User: The target is a plasmid stabilization system protein from Belliella, possibly just one domain of it.

Target sequence: MKPDYTVLFNPSVAQDINKNTEYFLNIVKNEKIKEKFLKSIEKTISNIKSNPFHYQIRYSNIRLIKVKPFQHLLHFWIDQEKLQLKIEGIFHPSQNPRDWEKRINH

Starting minibinder: MSVEEILKELEKLYKKVPKDVKVDVEEIFNFSPSSPSIYSLLLAAMLYYQLKKRGVKVKAPKGITLKEFVKILIKEAKKLLKKEQ

The predicted pose of the binder on its target:
């Protein structure tokens, strides 16, 4: 029987989602792109759940997956002991890599 | 987003949310891998974060459903709207 991983979000992920959706609503002025972004995150999480170890570790214990068709990278790690997928951030690649490290080291 | 917009989105979400989805409000939204409601969970988290920026803190009983949580958020948004007027 396959392990059934639960998904936990770092509280800061809600902030990431809000920043991106506010950008879509305020700057791009397209509510349908906001909805597409949220649905793309949903699909990305489903893909992780179906084969979590498929994604190689990139730094520390963090794995990355692109939120297609957007350029954003979803940062997660696997807690095998608790059967949990822990989502730590959703960042556009133009963001400073040190901001990603702050989430992990703090 | 204005509080009026938050309230309208919460009311729309309330109608769509399945009754049987459980959440852990106090730490991190937690859901089953097979949940059909990931979109609804993400939207609820986003709207709750908007309310949290305005000082709303929700203490919910363990085992609360997502639908019950959204109902609490609607109540809190209405209180904020009255306060801002």
């Amino acid at each position: 029987m396959k392990p059934d991983y639960t998904v936990l979000f770092n509280p800061s992920v809600a902030q990431d989602i809000n920043k991106n959706t506010e950008y879509f609503l305020n700057i791009v002025k397209n509510e349908k792109i906001k909805e597409k972004f949220l649905k793309s995150i949903e699909k990305t999480i489903s893909n992780i759940k179906s084969n979590p170890f498929h994604y190689q570790i990139r730094y520390s214990n963090i794995r990355l997956i692109k939120v297609k068709p957007f350029q954003h990278l979803l940062h997660f790690w696997i807690d095998q002991e608790k059967l949990q997928l822990k989502i730590e951030g959703i960042f556009h690649p133009s963001q400073n890599p040190r901001d990603w490290e702050k989430r992990i080291n703090h | 987003m204005s509080v009026e917009e938050i309230l309208k989105e919460l009311e729309k979400l309330y109608k769509k949310v399945p009754k049987d989805v459980k959440v852990d409000v106090e730490e991190i939204f937690n859901f089953s891998p097979s949940s059909p409601s990931i979109y609804s969970l993400l939207l609820a988290a986003m709207l709750y974060y908007q309310l949290k920026k305005r000082g709303v803190k929700v203490k919910a009983p363990k085992g609360i459903t997502l639908k019950e949580f959204v109902k609490i958020l609607i109540k809190e948004a209405k209180k904020l709207l009255k306060k801002e007027q």

What is the site like?

Reply: It spans a target strand, Thr6 to Phe9, and helical stretches from Pro11 to Glu22 and Lys34 to Lys49. The binder faces it mainly with its second strand and second helix. All structures and binding outcomes here are computed predictions, with no experimental measurement behind them.

User: What does p.Gln50His do in the binder's second helix?

Reply: It is predicted to weaken binding, so the start remains the working design. Gln50 hydrogen-bonds to target Asn18 and Glu22. With histidine, the complex cannot be modelled confidently; perhaps the ring cannot reproduce the flexible amide's reach.

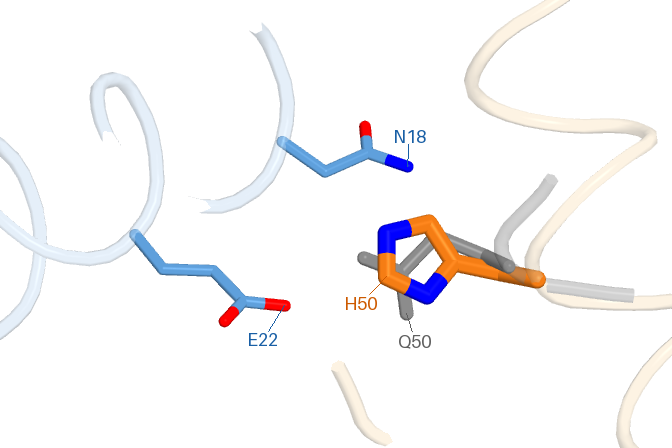
The p.Gln50His substitution near target Asn18 and Glu22, with the old side chain gray, the new one orange and target residues blue. Dashes in these pictures mark polar contacts in a single prediction; the text follows the consensus of the predictions, so the two can differ.

User: And p.Ile28Asp + p.Asn30Ser, in a loop and the second strand?

Reply: The pair scores above the start and is carried forward. Asp28 keeps isoleucine's contacts with target Phe9 and Pro11 but loses Leu8, which Ser30 only grazes where asparagine rested against it. These lighter contacts don't explain the gain, and neither substitution can be credited alone.

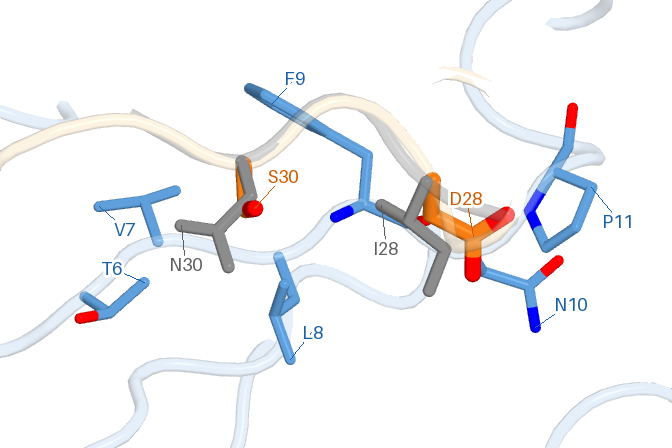
The p.Ile28Asp + p.Asn30Ser substitutions beside target Leu8, Phe9 and Pro11.

User: How does p.Ala45Met fare in the second helix?

Reply: It is expected to help and joins the working design. Alanine hardly reaches target Ala14, whereas methionine lies against Phe9, Val13 and Ala14, probably filling a hydrophobic gap. Binder Leu41 also gains contact with target Phe9, and binder Phe31 forms a backbone hydrogen bond with target Val7.

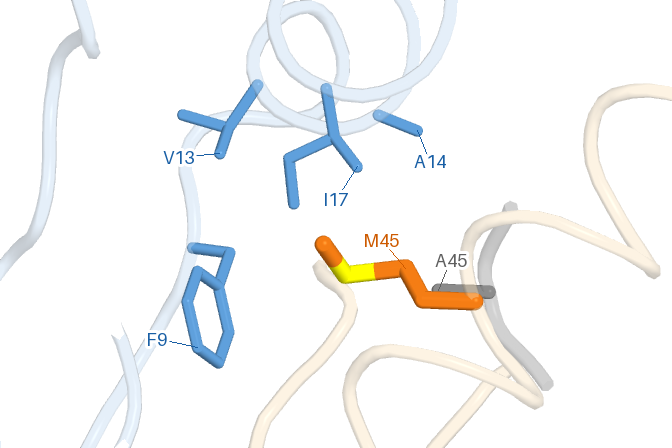
The p.Ala45Met substitution with target Phe9, Val13 and Ala14.

User: What about p.Pro33Thr in the second strand?

Reply: This step is predicted to strengthen binding and is kept. Proline's backbone hydrogen-bonds to target Lys49; threonine instead pairs backbone to backbone with target Val7, while binder Phe31 moves its pairing from target Val7 to Phe9. Threonine supplies the backbone NH that proline lacks, which plausibly allows this new strand register.

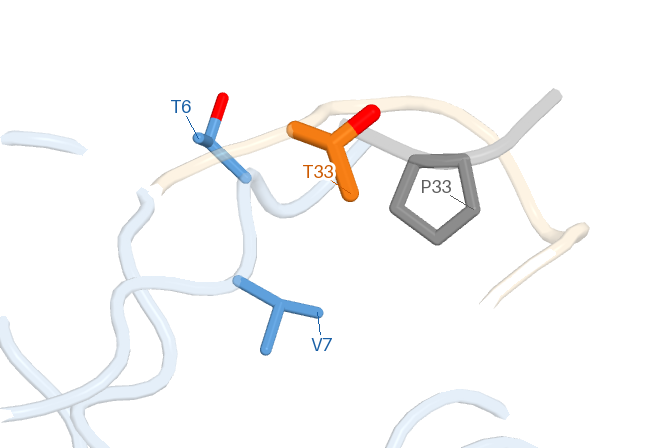
The p.Pro33Thr substitution near target Thr6 and Val7, with the old binder laid onto the new pose.

User: What happens with p.Leu41His in the second helix?

Reply: It scores below the working design. Leucine sits against target Phe9, while histidine finds no stable partner, and binder Ser34 loses its hydrogen bond to target Thr6. A polar ring seems a poor match for this hydrophobic spot.

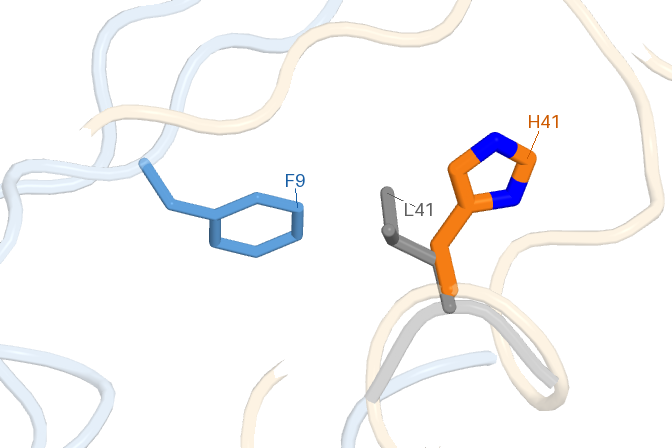
The p.Leu41His substitution beside target Phe9.

User: And p.Phe31Leu + p.Thr33Phe in the strand?

Reply: Together they are expected to hurt. Binder residue 31 pairs with target Val7 again instead of Phe9, and residue 33 gives up Val7 to lean on target Asp4 and Lys49. The return to the earlier register may be the cost, though it cannot be assigned to either substitution.

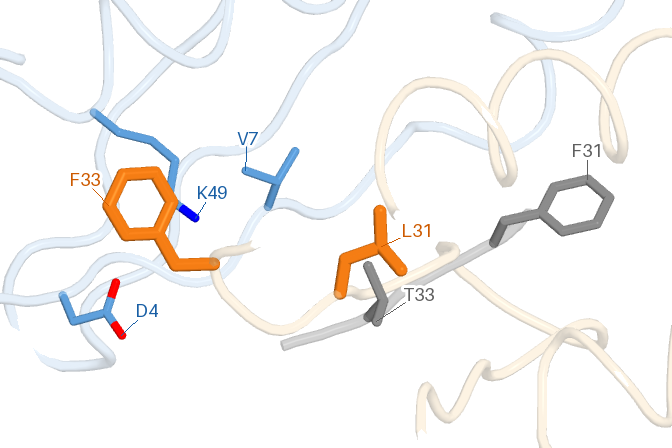
The p.Phe31Leu + p.Thr33Phe substitutions near target Asp4, Val7 and Lys49, with the old binder laid onto the new pose.

User: What does p.Leu42His do in the second helix?

Reply: Predicted binding weakens sharply. Leucine nestles among target Phe9, Leu38 and Ile41, and with histidine no reliable pose emerges. That nonpolar cluster probably cannot satisfy a buried polar ring.

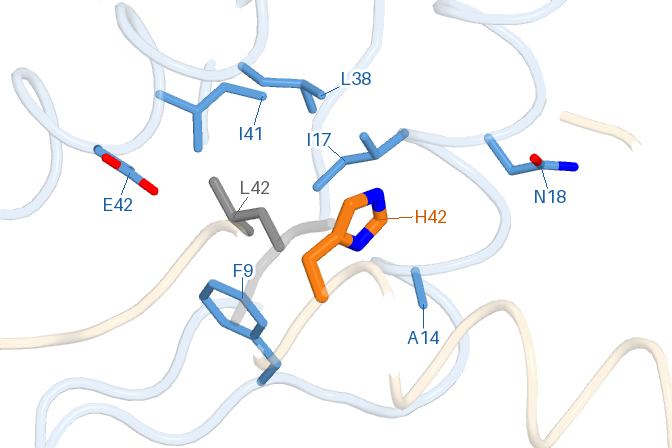
The p.Leu42His substitution among target Phe9, Leu38 and Ile41.

User: And p.Tyr39Phe, earlier in that helix?

Reply: It scores level with the working design, so tyrosine stays. Both rings touch target Leu38 and Lys39, both backbones hydrogen-bond to target Glu42, and phenylalanine also touches Glu35. The hydroxyl appears dispensable.

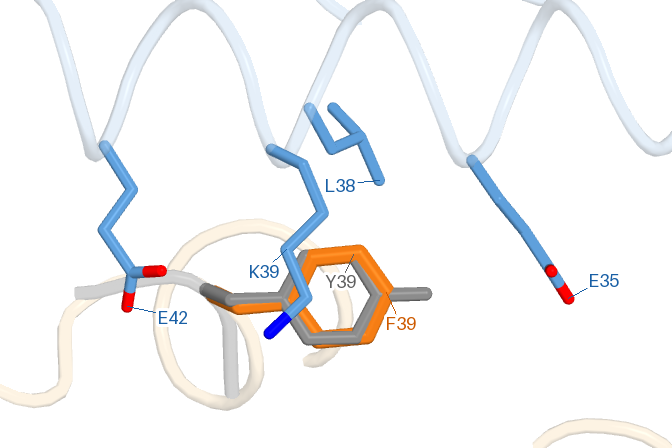
The p.Tyr39Phe substitution with target Glu35, Leu38, Lys39 and Glu42.

User: How about p.Met45Trp + p.Gln50Tyr in the same helix?

Reply: This pair is expected to hurt badly. Met45 covers target Phe9, Val13 and Ala14, and Gln50 bonds to target Asn18 and Glu22, but the variant has no trustworthy pose. Either large ring might crowd the interface.

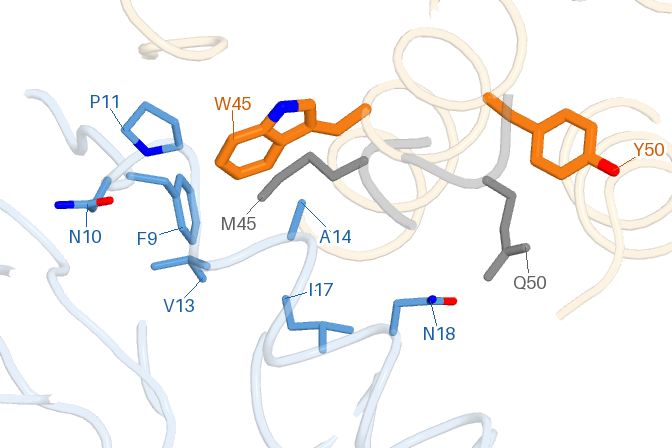
The p.Met45Trp + p.Gln50Tyr substitutions near target Phe9, Val13, Ala14 and Asn18.

User: What comes of p.Leu42Asn?

Reply: It scores far below the working design. The pose shifts, and asparagine leaves leucine's partners, target Phe9, Leu38 and Ile41, to touch Ala14 and Ile17 and hydrogen-bond to the Ala14 backbone. As with histidine, polarity seems unable to replace hydrophobic packing here.

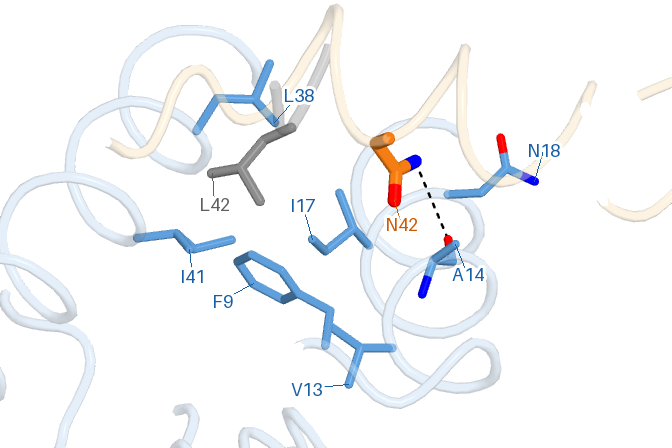
The p.Leu42Asn substitution amid target Phe9, Ala14, Ile17, Leu38 and Ile41.

User: And p.Lys53Phe, further along the helix?

Reply: Predicted binding is essentially unchanged, and lysine stays. Its salt bridge to target Glu22 disappears and phenylalanine makes no lasting contact, suggesting that this charge pair contributes little.

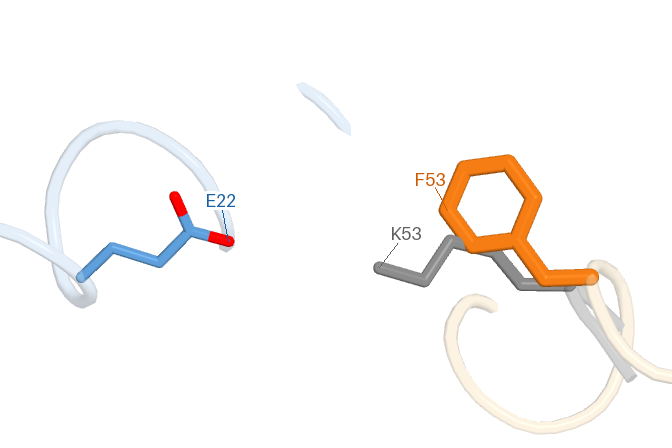
The p.Lys53Phe substitution near target Glu22.

User: What about p.Leu10Ala in the first helix?

Reply: It is expected neither to help nor to hurt, and is not adopted. Neither side chain consistently touches the target. Binder Met46 trades its backbone bond to target Asn18 for contacts with Lys34 and Leu38, with no evident net effect.

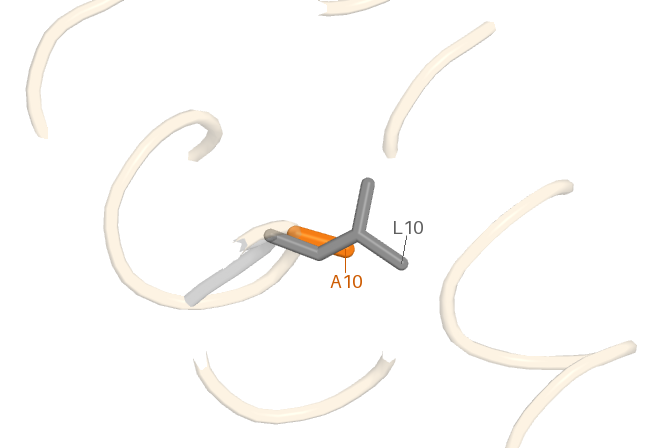
The p.Leu10Ala substitution, with no target residue close enough to draw.

User: How does p.Ser34Asp + p.Met45Leu fare, in a loop and the second helix?

Reply: The combination is predicted to weaken binding. Serine's hydrogen bond to target Thr6 is lost, with aspartate only brushing Asp4, Thr6 and Lys49. Leucine keeps methionine's contacts with target Phe9 and Ala14 but misses Val13. Either loss could be responsible.

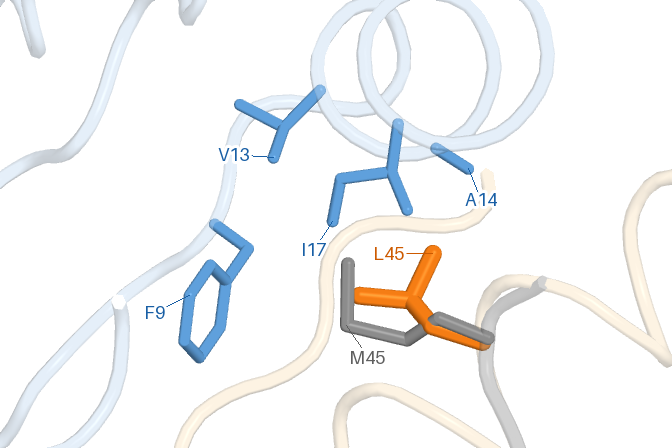
The p.Met45Leu substitution with target Phe9, Val13 and Ala14.

User: What does p.Phe29Pro do in the second strand?

Reply: It falls far below the working design in the predictions. Phenylalanine touches target Ala14, proline meets Pro11 instead, and binder Ser34 loses its bond to target Thr6. Proline's rigid backbone may distort the strand.

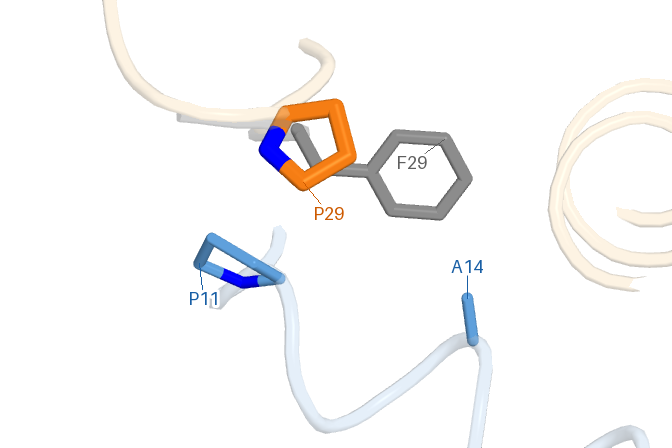
The p.Phe29Pro substitution near target Pro11 and Ala14.

User: And p.Phe29Gly?

Reply: Glycine is expected to help and enters the working design. It gives up the target Ala14 contact and only skims Pro11, while binder Met46 gains target Leu38 and binder Glu9 no longer sits near the like-charged target Glu31. Since proline also removes the aromatic ring, backbone freedom is a likelier explanation than reduced bulk alone.

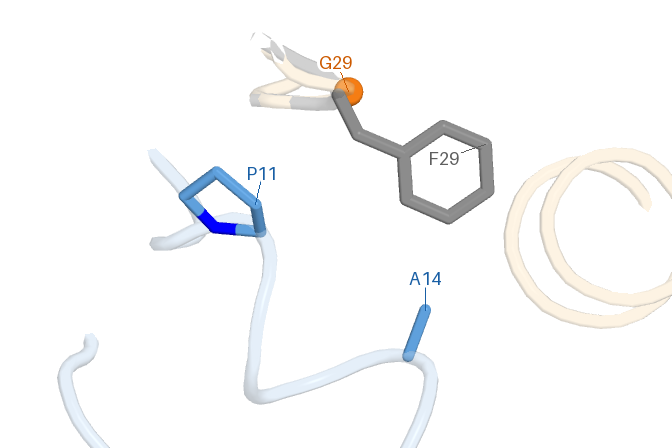
The p.Phe29Gly substitution near target Pro11 and Ala14.

User: What about p.Ser30Asp next door?

Reply: A weakening of binding is predicted. Both residues touch target Pro11, but binder Asp28 loses its own contact there. Two nearby negative charges may repel each other and unsettle this stretch.

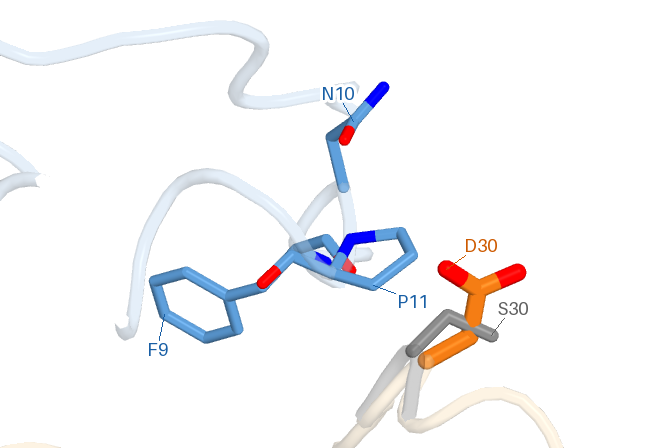
The p.Ser30Asp substitution beside target Phe9, Asn10 and Pro11.

User: And p.Thr33Ile in that strand?

Reply: It scores well below the working design, a large drop. The backbone pairing with target Val7 survives, so the local contacts don't explain it. Binder Glu9 approaches target Glu31 again, and threonine's small, polar side chain may matter too.

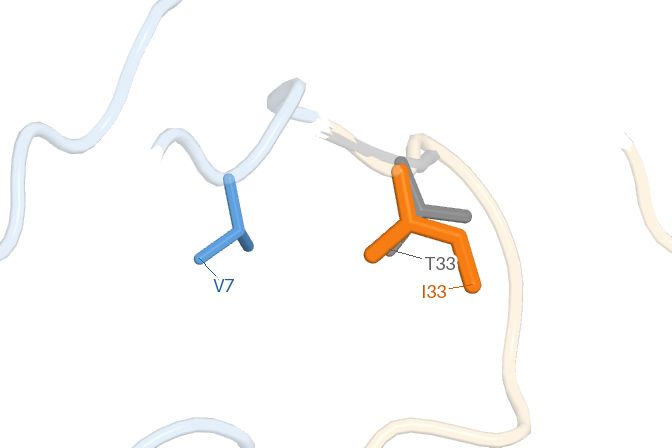
The p.Thr33Ile substitution beside target Val7.

User: Which design comes out best, and what does this target want?

Reply: The best carries p.Ile28Asp + p.Phe29Gly + p.Asn30Ser + p.Pro33Thr + p.Ala45Met. It scores far above the start, with a confidently predicted interface.

Final sequence: MSVEEILKELEKLYKKVPKDVKVDVEEDGSFSTSSPSIYSLLLAMMLYYQLKKRGVKVKAPKGITLKEFVKILIKEAKKLLKKEQ

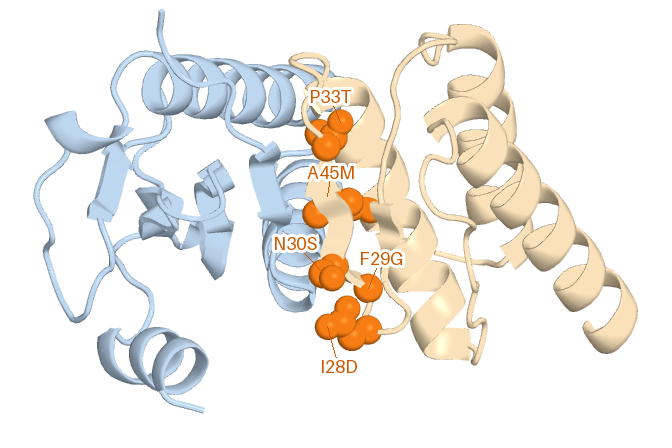
The final complex, target pale blue and binder pale orange, with side chains that differ from the start as orange spheres.

The predictions favor a paired strand beside a hydrophobic helix face. In the strand, binder Phe31 and Thr33 bond backbone to backbone with target Phe9 and Val7, and Ser34 just beyond bonds to target Thr6. Glycine suits binder position 29, serine 30 and threonine 33.

On the helix, they favor nonpolar Leu41, Leu42 and Met45 around target Phe9. Binder Met46 and Tyr49 add packing around target Asn18, though neither is varied, and Gln50 supplies an amide to bond with it. Binder position 39 accepts tyrosine or phenylalanine, and the Lys53 salt bridge looks optional.

They disfavor polar residues at binder positions 41 and especially 42, proline at 29 or 33, aspartate at 30, isoleucine at 33, histidine at 50, and large aromatic rings at 45 and 50 together.